The target was a bacterial protein containing an iron-binding, CDGSH-type zinc finger domain, and the binder was an antibody Fv with heavy and light variable domains.

Target sequence: MENRIKISDNGPLEVSGEFQLVDSEGNEYTKKAKVYLCRCGLSNKKPFCDGSHKRGGFESSPRASG

Starting binder: VH: QVQLVQSGAEVKKPGASVKVSCKAFGYTFTNHEIHWVRQAPGQGLEWVGWILPYDGRTNYAQKFQGRVTMTRDTSISTAYMELSRLRSDDTAVYYCARFNKDTTALDIWGQGTMVTVSS VL: DIQMTQSPSSVSASVGDRVTIACRASESIYDFVNWYQQRPGKAPQLLIYAADDLQSGVPSRFSGSGSGTDFTLTINSLQPEDFATYYCQQYLSSPFTFGGGTKLEIK

Structure prediction before any mutation:
Amino acid sequence: MENRIKISDNGPLEVSGEFQLVDSEGNEYTKKAKVYLCRCGLSNKKPFCDGSHKRGGFESSPRASG
Amino acid sequence: QVQLVQSGAEVKKPGASVKVSCKAFGYTFTNHEIHWVRQAPGQGLEWVGWILPYDGRTNYAQKFQGRVTMTRDTSISTAYMELSRLRSDDTAVYYCARFNKDTTALDIWGQGTMVTVSS
Amino acid sequence: DIQMTQSPSSVSASVGDRVTIACRASESIYDFVNWYQQRPGKAPQLLIYAADDLQSGVPSRFSGSGSGTDFTLTINSLQPEDFATYYCQQYLSSPFTFGGGTKLEIK
């Protein structure tokens, strides 16, 4: 079983594996095998990606190694 | 009852313009983009563009840029698509559809308007 | 522009069969795929959004799956009313392109 968060270039966090997604009151969101979380801050359905990173020209291509 | 009702069929000659209307019922017209999609006889669906009735912003497929104009009249909850300099390959059924921002999908479609361009 | 390639272009099947329709995007579109059903002479209707979420009122025999570039629509236990043309659509970026369609015919 692999739990993984992938940082998409210019896009969302791709979350796969056994994660519990909860709001600030501890209520769970519906489980899915893979979810896409907003990284750009512009989504109209936060915390989930809605494609706003494309429309807003979000640019972020981080790399883990120097 | 949520629905979109479109204007009737049009027959046009090459070089003319056509303006199709799309009247919204049963929801807050200004809150949802209206997308336009066309379908030539026997062919698939082709996205034309959208308008946001709140402020009139538009986004057009590049293929139609310069020939299409989308407008709206919020006082009668009606969106319009005008296509100019018509040619025979513009013959198609033109649909309007409501964009639902929660599903990010076109959840309500008009009945379609046949536009025939022939000499 | 993001191209959406559907396969097959047509399929013949019998009532009660299970049918799978594929859609491939030319670049990753995450789960931003919608599926529409169009019966002859009618407007399209939304079936599936976000790759695998059923639209309200759609029978549970319809299901969607996939992420990234490869997506499928599955119809379990075909009914007579399911004979129609099915389209996928990407909604990641403008223009919001459709696949070429898959016509499902009764055998």

The modelled site on the target spanned strand residues such as P12 and Y36, loop residues such as K32, N44, K45 and D50, and a helical stretch from H53 to R55. Residues are numbered sequentially along each chain, without an antibody numbering scheme.

Every structure and binding outcome here was computed, not measured. Each mutant was compared with the baseline, the best design up to that point. The first baseline was the starting binder, which could not be placed reliably on the target.

## Mutant 1: light F32→T

Consider light F32→T, in CDR-L1. Relative to the baseline, predicted affinity was neither raised nor lowered appreciably. An aromatic ring gave way to a small polar side chain, but neither design had a dependable pose from which to read contacts. The mutation was dropped.

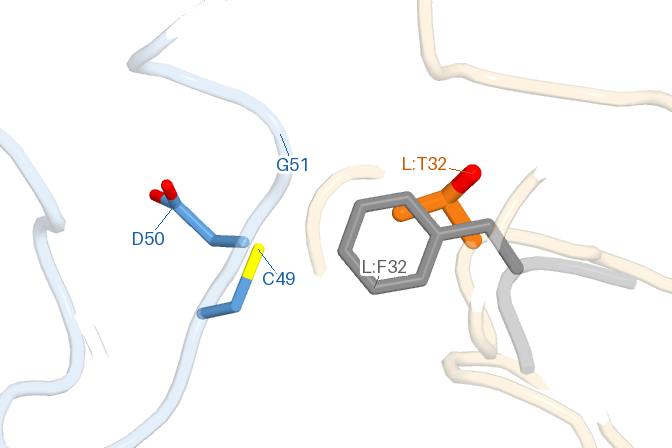
Light F32→T near target C49, D50 and G51, with the old side chain gray, the new one orange and target residues blue. Only one of the repeated predictions is pictured each time, with dashes for its possible hydrogen bonds; the description keeps to bonds found in a majority of the models.

## Mutant 2: light D53→S

Following light D53→S in CDR-L2, computed affinity stayed about level with the baseline. Serine removed a negative charge, but the binder's placement was uncertain before and after, so this said little about what the charge could do. Light D53 stayed.

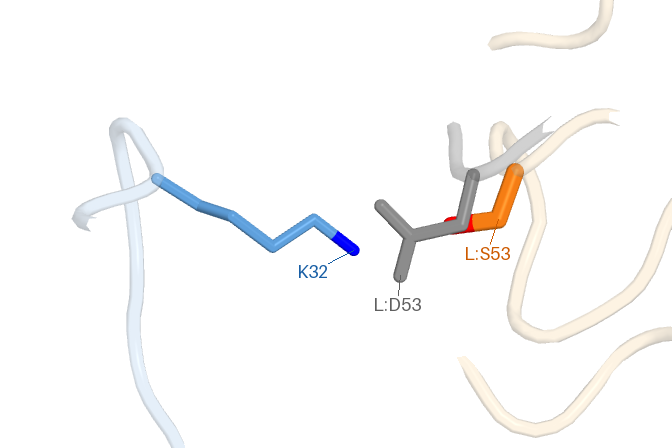
Light D53→S, shown with target K32.

## Mutant 3: light Y30→R and F32→I

Predicted binding strength for light Y30→R with light F32→I seemed lower than for the baseline. CDR-L1 traded two aromatic rings for a positive charge and a branched hydrocarbon. With neither design reliably placed, no contact explained the decline, and both mutations were discarded.

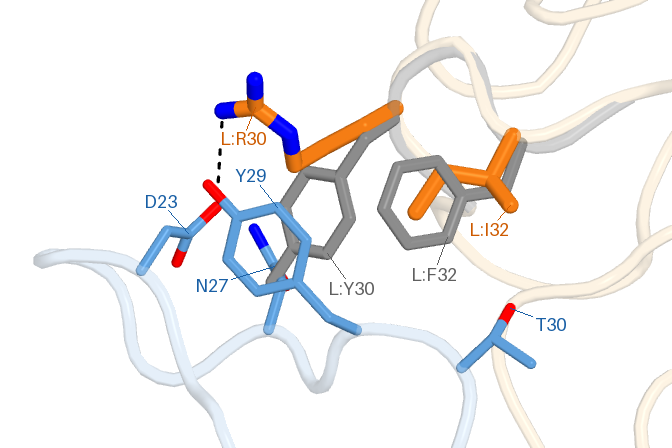
Light Y30→R and F32→I with target D23, N27, Y29 and T30, the old binder overlaid on the new pose.

## Mutant 4: light F32→Y and Y91→P

For light F32→Y with light Y91→P, binding probably deteriorated, according to the prediction. The pose remained unresolved. Proline restricts the backbone and might have distorted CDR-L3, but its effect could not be separated from that of the added hydroxyl in CDR-L1. Neither was kept.

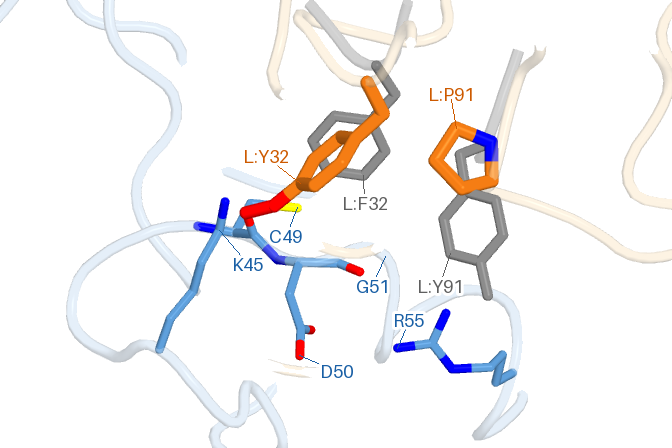
Light F32→Y and Y91→P, shown with target K45, C49, D50, G51 and R55.

## Mutant 5: heavy T104→S and light S93→D

Per the model, binding after heavy T104→S and light S93→D moved upward, and a well-defined pose emerged. Heavy S104 in CDR-H3 hydrogen-bonded to target K45, while light D93 in CDR-L3 rested against target K54. A small hydroxyl and an acid were both plausible partners for lysine, though neither could be credited alone. Together they formed the new baseline.

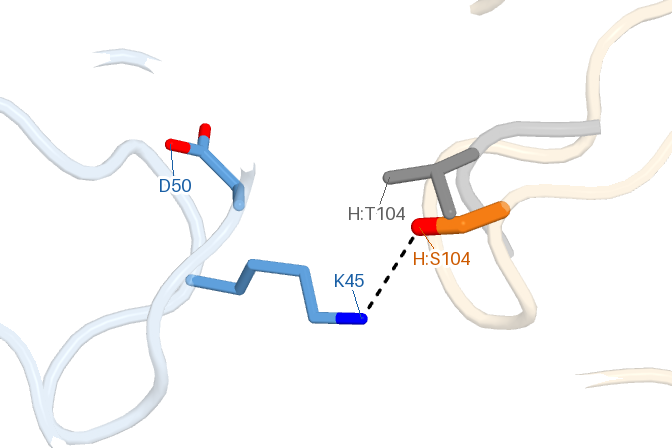
Heavy T104→S, shown with target K45 and D50.

## Mutant 6: light D31→I and D53→Q

Carrying light D31→I and D53→Q, the binder formed a predicted interaction far weaker than the baseline's. Both aspartates, in CDR-L1 and CDR-L2 respectively, had made salt bridges to target K32, and light D31 had also lain against target Y36. The mutant had no reliable pose, perhaps because neutral side chains could not replace that charge pairing. Both aspartates stayed.

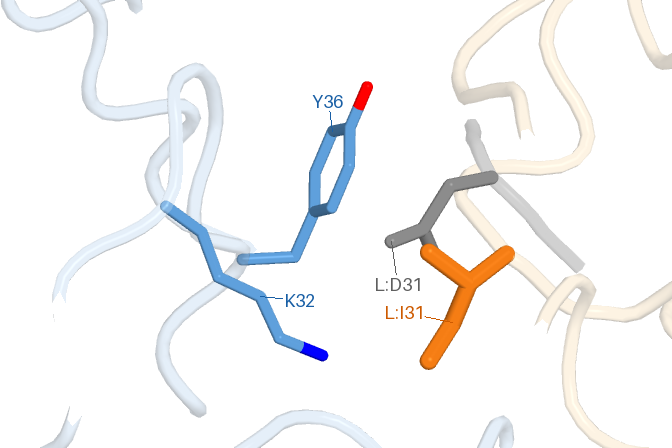
Light D31→I, shown with target K32 and Y36.

## Mutant 7: heavy S104→G and light Y30→W

Consider heavy S104→G with light Y30→W. Predicted affinity was sharply lowered. Heavy S104 had hydrogen-bonded to target K45, and light Y30 had nestled against target P12, Y36 and H53. Glycine lacked the hydroxyl, and tryptophan may have been too bulky, so either could explain why the pose became uncertain. The pair was rejected.

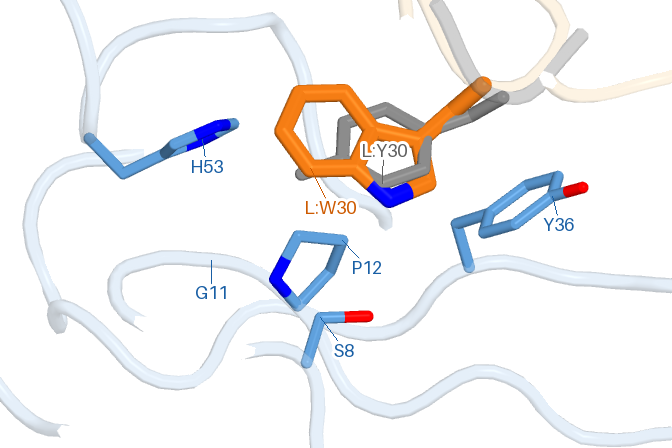
Light Y30→W, shown with target S8, G11, P12, Y36 and H53.

## Mutant 8: light F32→N

Following light F32→N, computed affinity increased over the baseline. The phenylalanine had pressed against target C49 and D50, whereas asparagine only grazed those residues and G51.

Elsewhere, light Y91 gained a hydrogen bond to target K45 and contact with target D50, and framework residue light S67 met target Y36. Heavy S104 lost its hydrogen bond to target K45, and light D31 its salt bridge to target K32. The smaller side chain may have let the interface settle differently. The mutation joined the baseline.

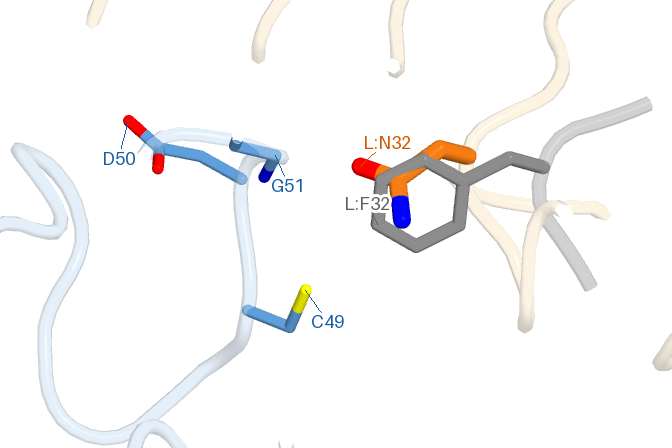
Light F32→N, shown with target C49, D50 and G51.

## Mutant 9: heavy K101→L

Modelled binding strength for heavy K101→L seemed higher than for the baseline. This CDR-H3 lysine had merely brushed target N44 and K45, while leucine sat against N44. The gain plausibly came from closer packing, perhaps helped by removing a positive charge near a target lysine. Leucine was carried forward.

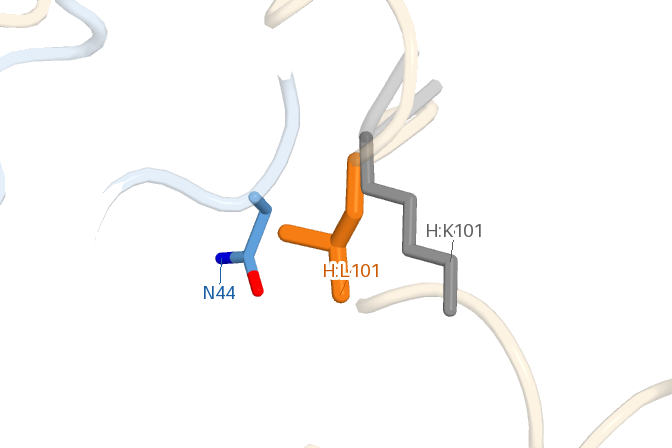
Heavy K101→L, shown with target N44.

## Mutant 10: heavy L101→S and light F96→H

For heavy L101→S with light F96→H, the prediction was that binding deteriorated. Heavy L101 had packed against target N44, and light F96 in CDR-L3 against target R55. Their smaller, more polar replacements made only glancing contact, and heavy T103 lost a backbone hydrogen bond to target K45. Looser packing at either position could have been responsible, and the baseline stood.

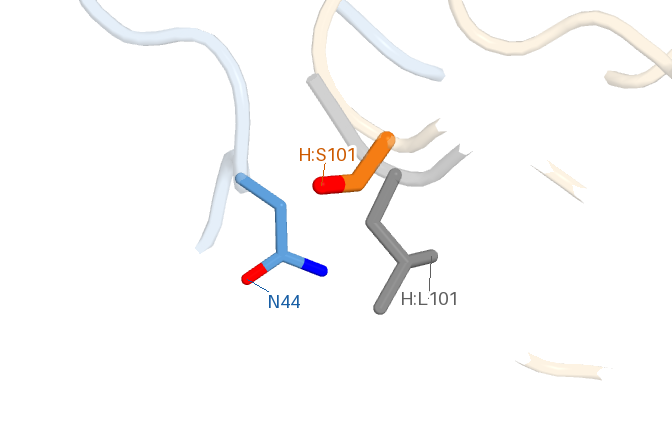
Heavy L101→S, shown with target N44.

## Mutant 11: light D52→L and D53→L

Per the model, binding after light D52→L and D53→L moved steeply downward. Both CDR-L2 aspartates had formed salt bridges with target K32, and with leucines there the binder could no longer be placed with confidence. As in mutant 6, this suggested that the lysine needed acidic partners. The aspartates were retained.

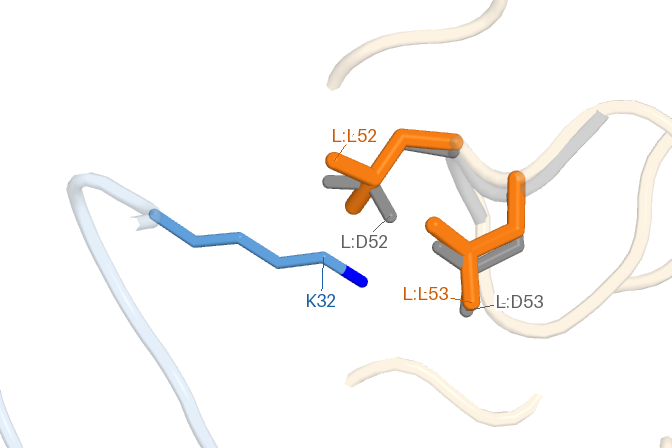
Light D52→L and D53→L with target K32, the mutant overlaid on the earlier design's pose.

## Mutant 12: light F96→Y

Carrying light F96→Y, the binder was predicted to interact far more weakly than the baseline. Phenylalanine had lain against target R55, and a single added hydroxyl left the pose unresolved. There may have been no room or hydrogen-bond partner for that group, although the contacts did not establish this. Light F96 stayed.

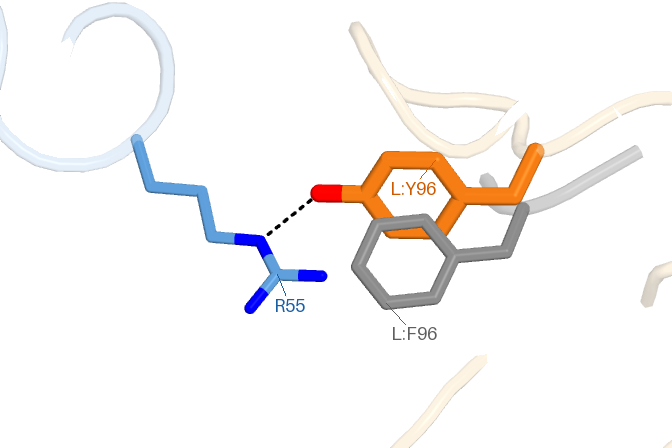
Light F96→Y, shown with target R55.

## Mutant 13: heavy F99→Y and light I29→L

Consider heavy F99→Y in CDR-H3 with light I29→L in CDR-L1. Relative to the baseline, predicted affinity was raised. Neither position touched the target consistently before or after, so contacts did not explain the gain, though an effect on loop shape was possible. Both mutations entered the baseline.

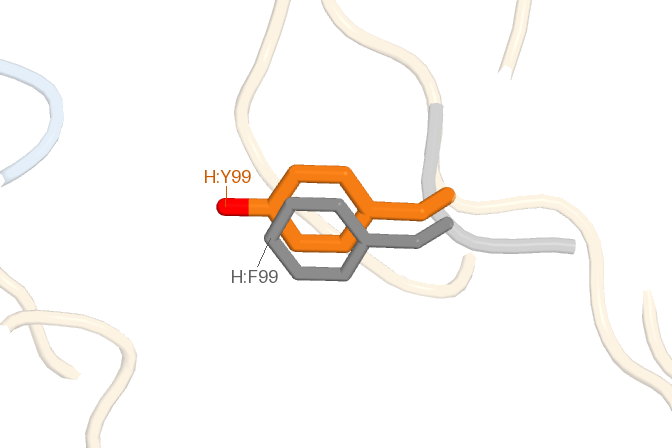
Heavy F99→Y, with no target residue near enough to be drawn.

## Mutant 14: heavy S104→T

Following heavy S104→T, a return to the starting residue, computed affinity decreased. Serine had rested against target K45. Threonine kept that contact, hydrogen-bonded to the same lysine and reached target D50, but light Y91 lost its own hydrogen bond to target K45. The local gains may thus have cost a more useful interaction, and serine was kept.

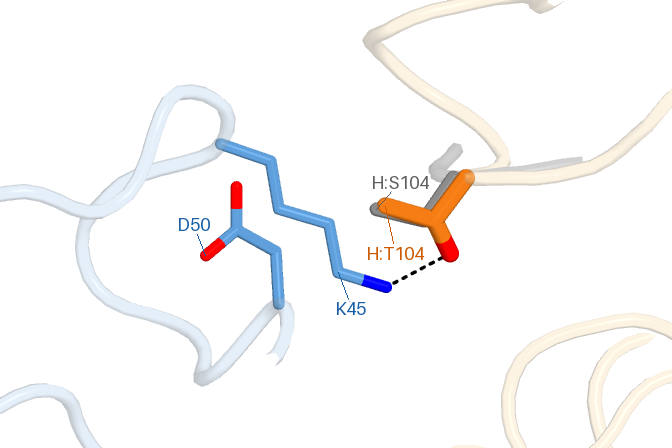
Heavy S104→T, shown with target K45 and D50.

## Mutant 15: heavy D102→S and L106→F

Predicted binding strength for heavy D102→S with heavy L106→F seemed about level with the baseline. Heavy D102 had skimmed target N44 and K45, and serine skimmed only K45. Heavy position 106 made no lasting target contact either way. These CDR-H3 positions appeared peripheral, and neither mutation was adopted.

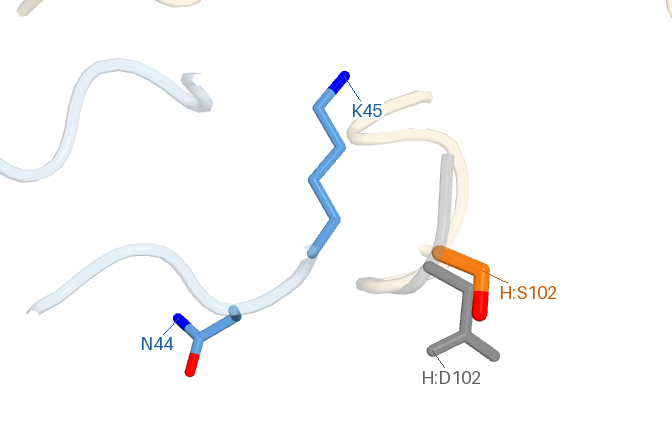
Heavy D102→S, shown with target N44 and K45.

## What the predictions favored

The best design was mutant 13, predicted to bind far better than the start, with a confidently modelled interface. It carried heavy F99→Y, K101→L and T104→S, and light I29→L, F32→N and S93→D.

Final binder: VH: QVQLVQSGAEVKKPGASVKVSCKAFGYTFTNHEIHWVRQAPGQGLEWVGWILPYDGRTNYAQKFQGRVTMTRDTSISTAYMELSRLRSDDTAVYYCARYNLDTSALDIWGQGTMVTVSS VL: DIQMTQSPSSVSASVGDRVTIACRASESLYDNVNWYQQRPGKAPQLLIYAADDLQSGVPSRFSGSGSGTDFTLTINSLQPEDFATYYCQQYLDSPFTFGGGTKLEIK

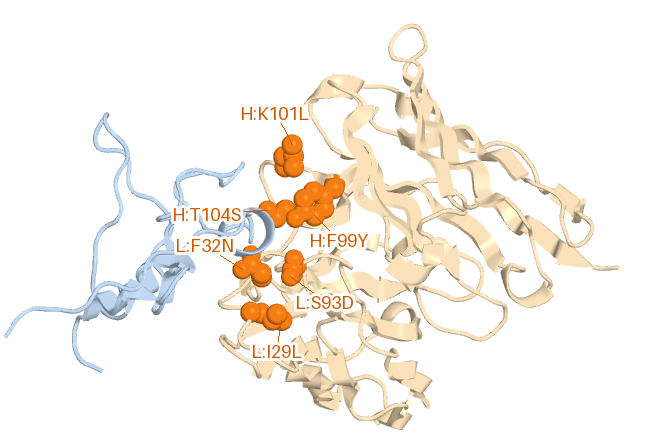
The whole final complex, with the target pale blue, the binder pale orange and side chains that differ from the start as orange spheres.

The light chain carried most of the modelled interface, and the predictions favored acids facing the target's lysines. Light D52 and D53 paired with target K32, while light E27 formed a salt bridge to target K54, with light D93 and L92 packed alongside.

Aromatics supplied much of the rest. Light Y30 lay against target S8, P12, Y36 and H53, and light F96 against target R55. Light Y91 hydrogen-bonded to target K45 and, like light L92, made a backbone hydrogen bond to target R55. Around these, the predictions preferred asparagine to phenylalanine at light 32, leucine for packing at heavy 101, and a small serine at heavy 104.

They argued against tyrosine at light 96 and threonine at heavy 104. Paired mutations also cautioned against removing the acids near target K32 and, less clearly, against enlarging light Y30. Overall, the predictions favored an acidic surface with closely fitted aromatics and little spare bulk near target K45 and D50.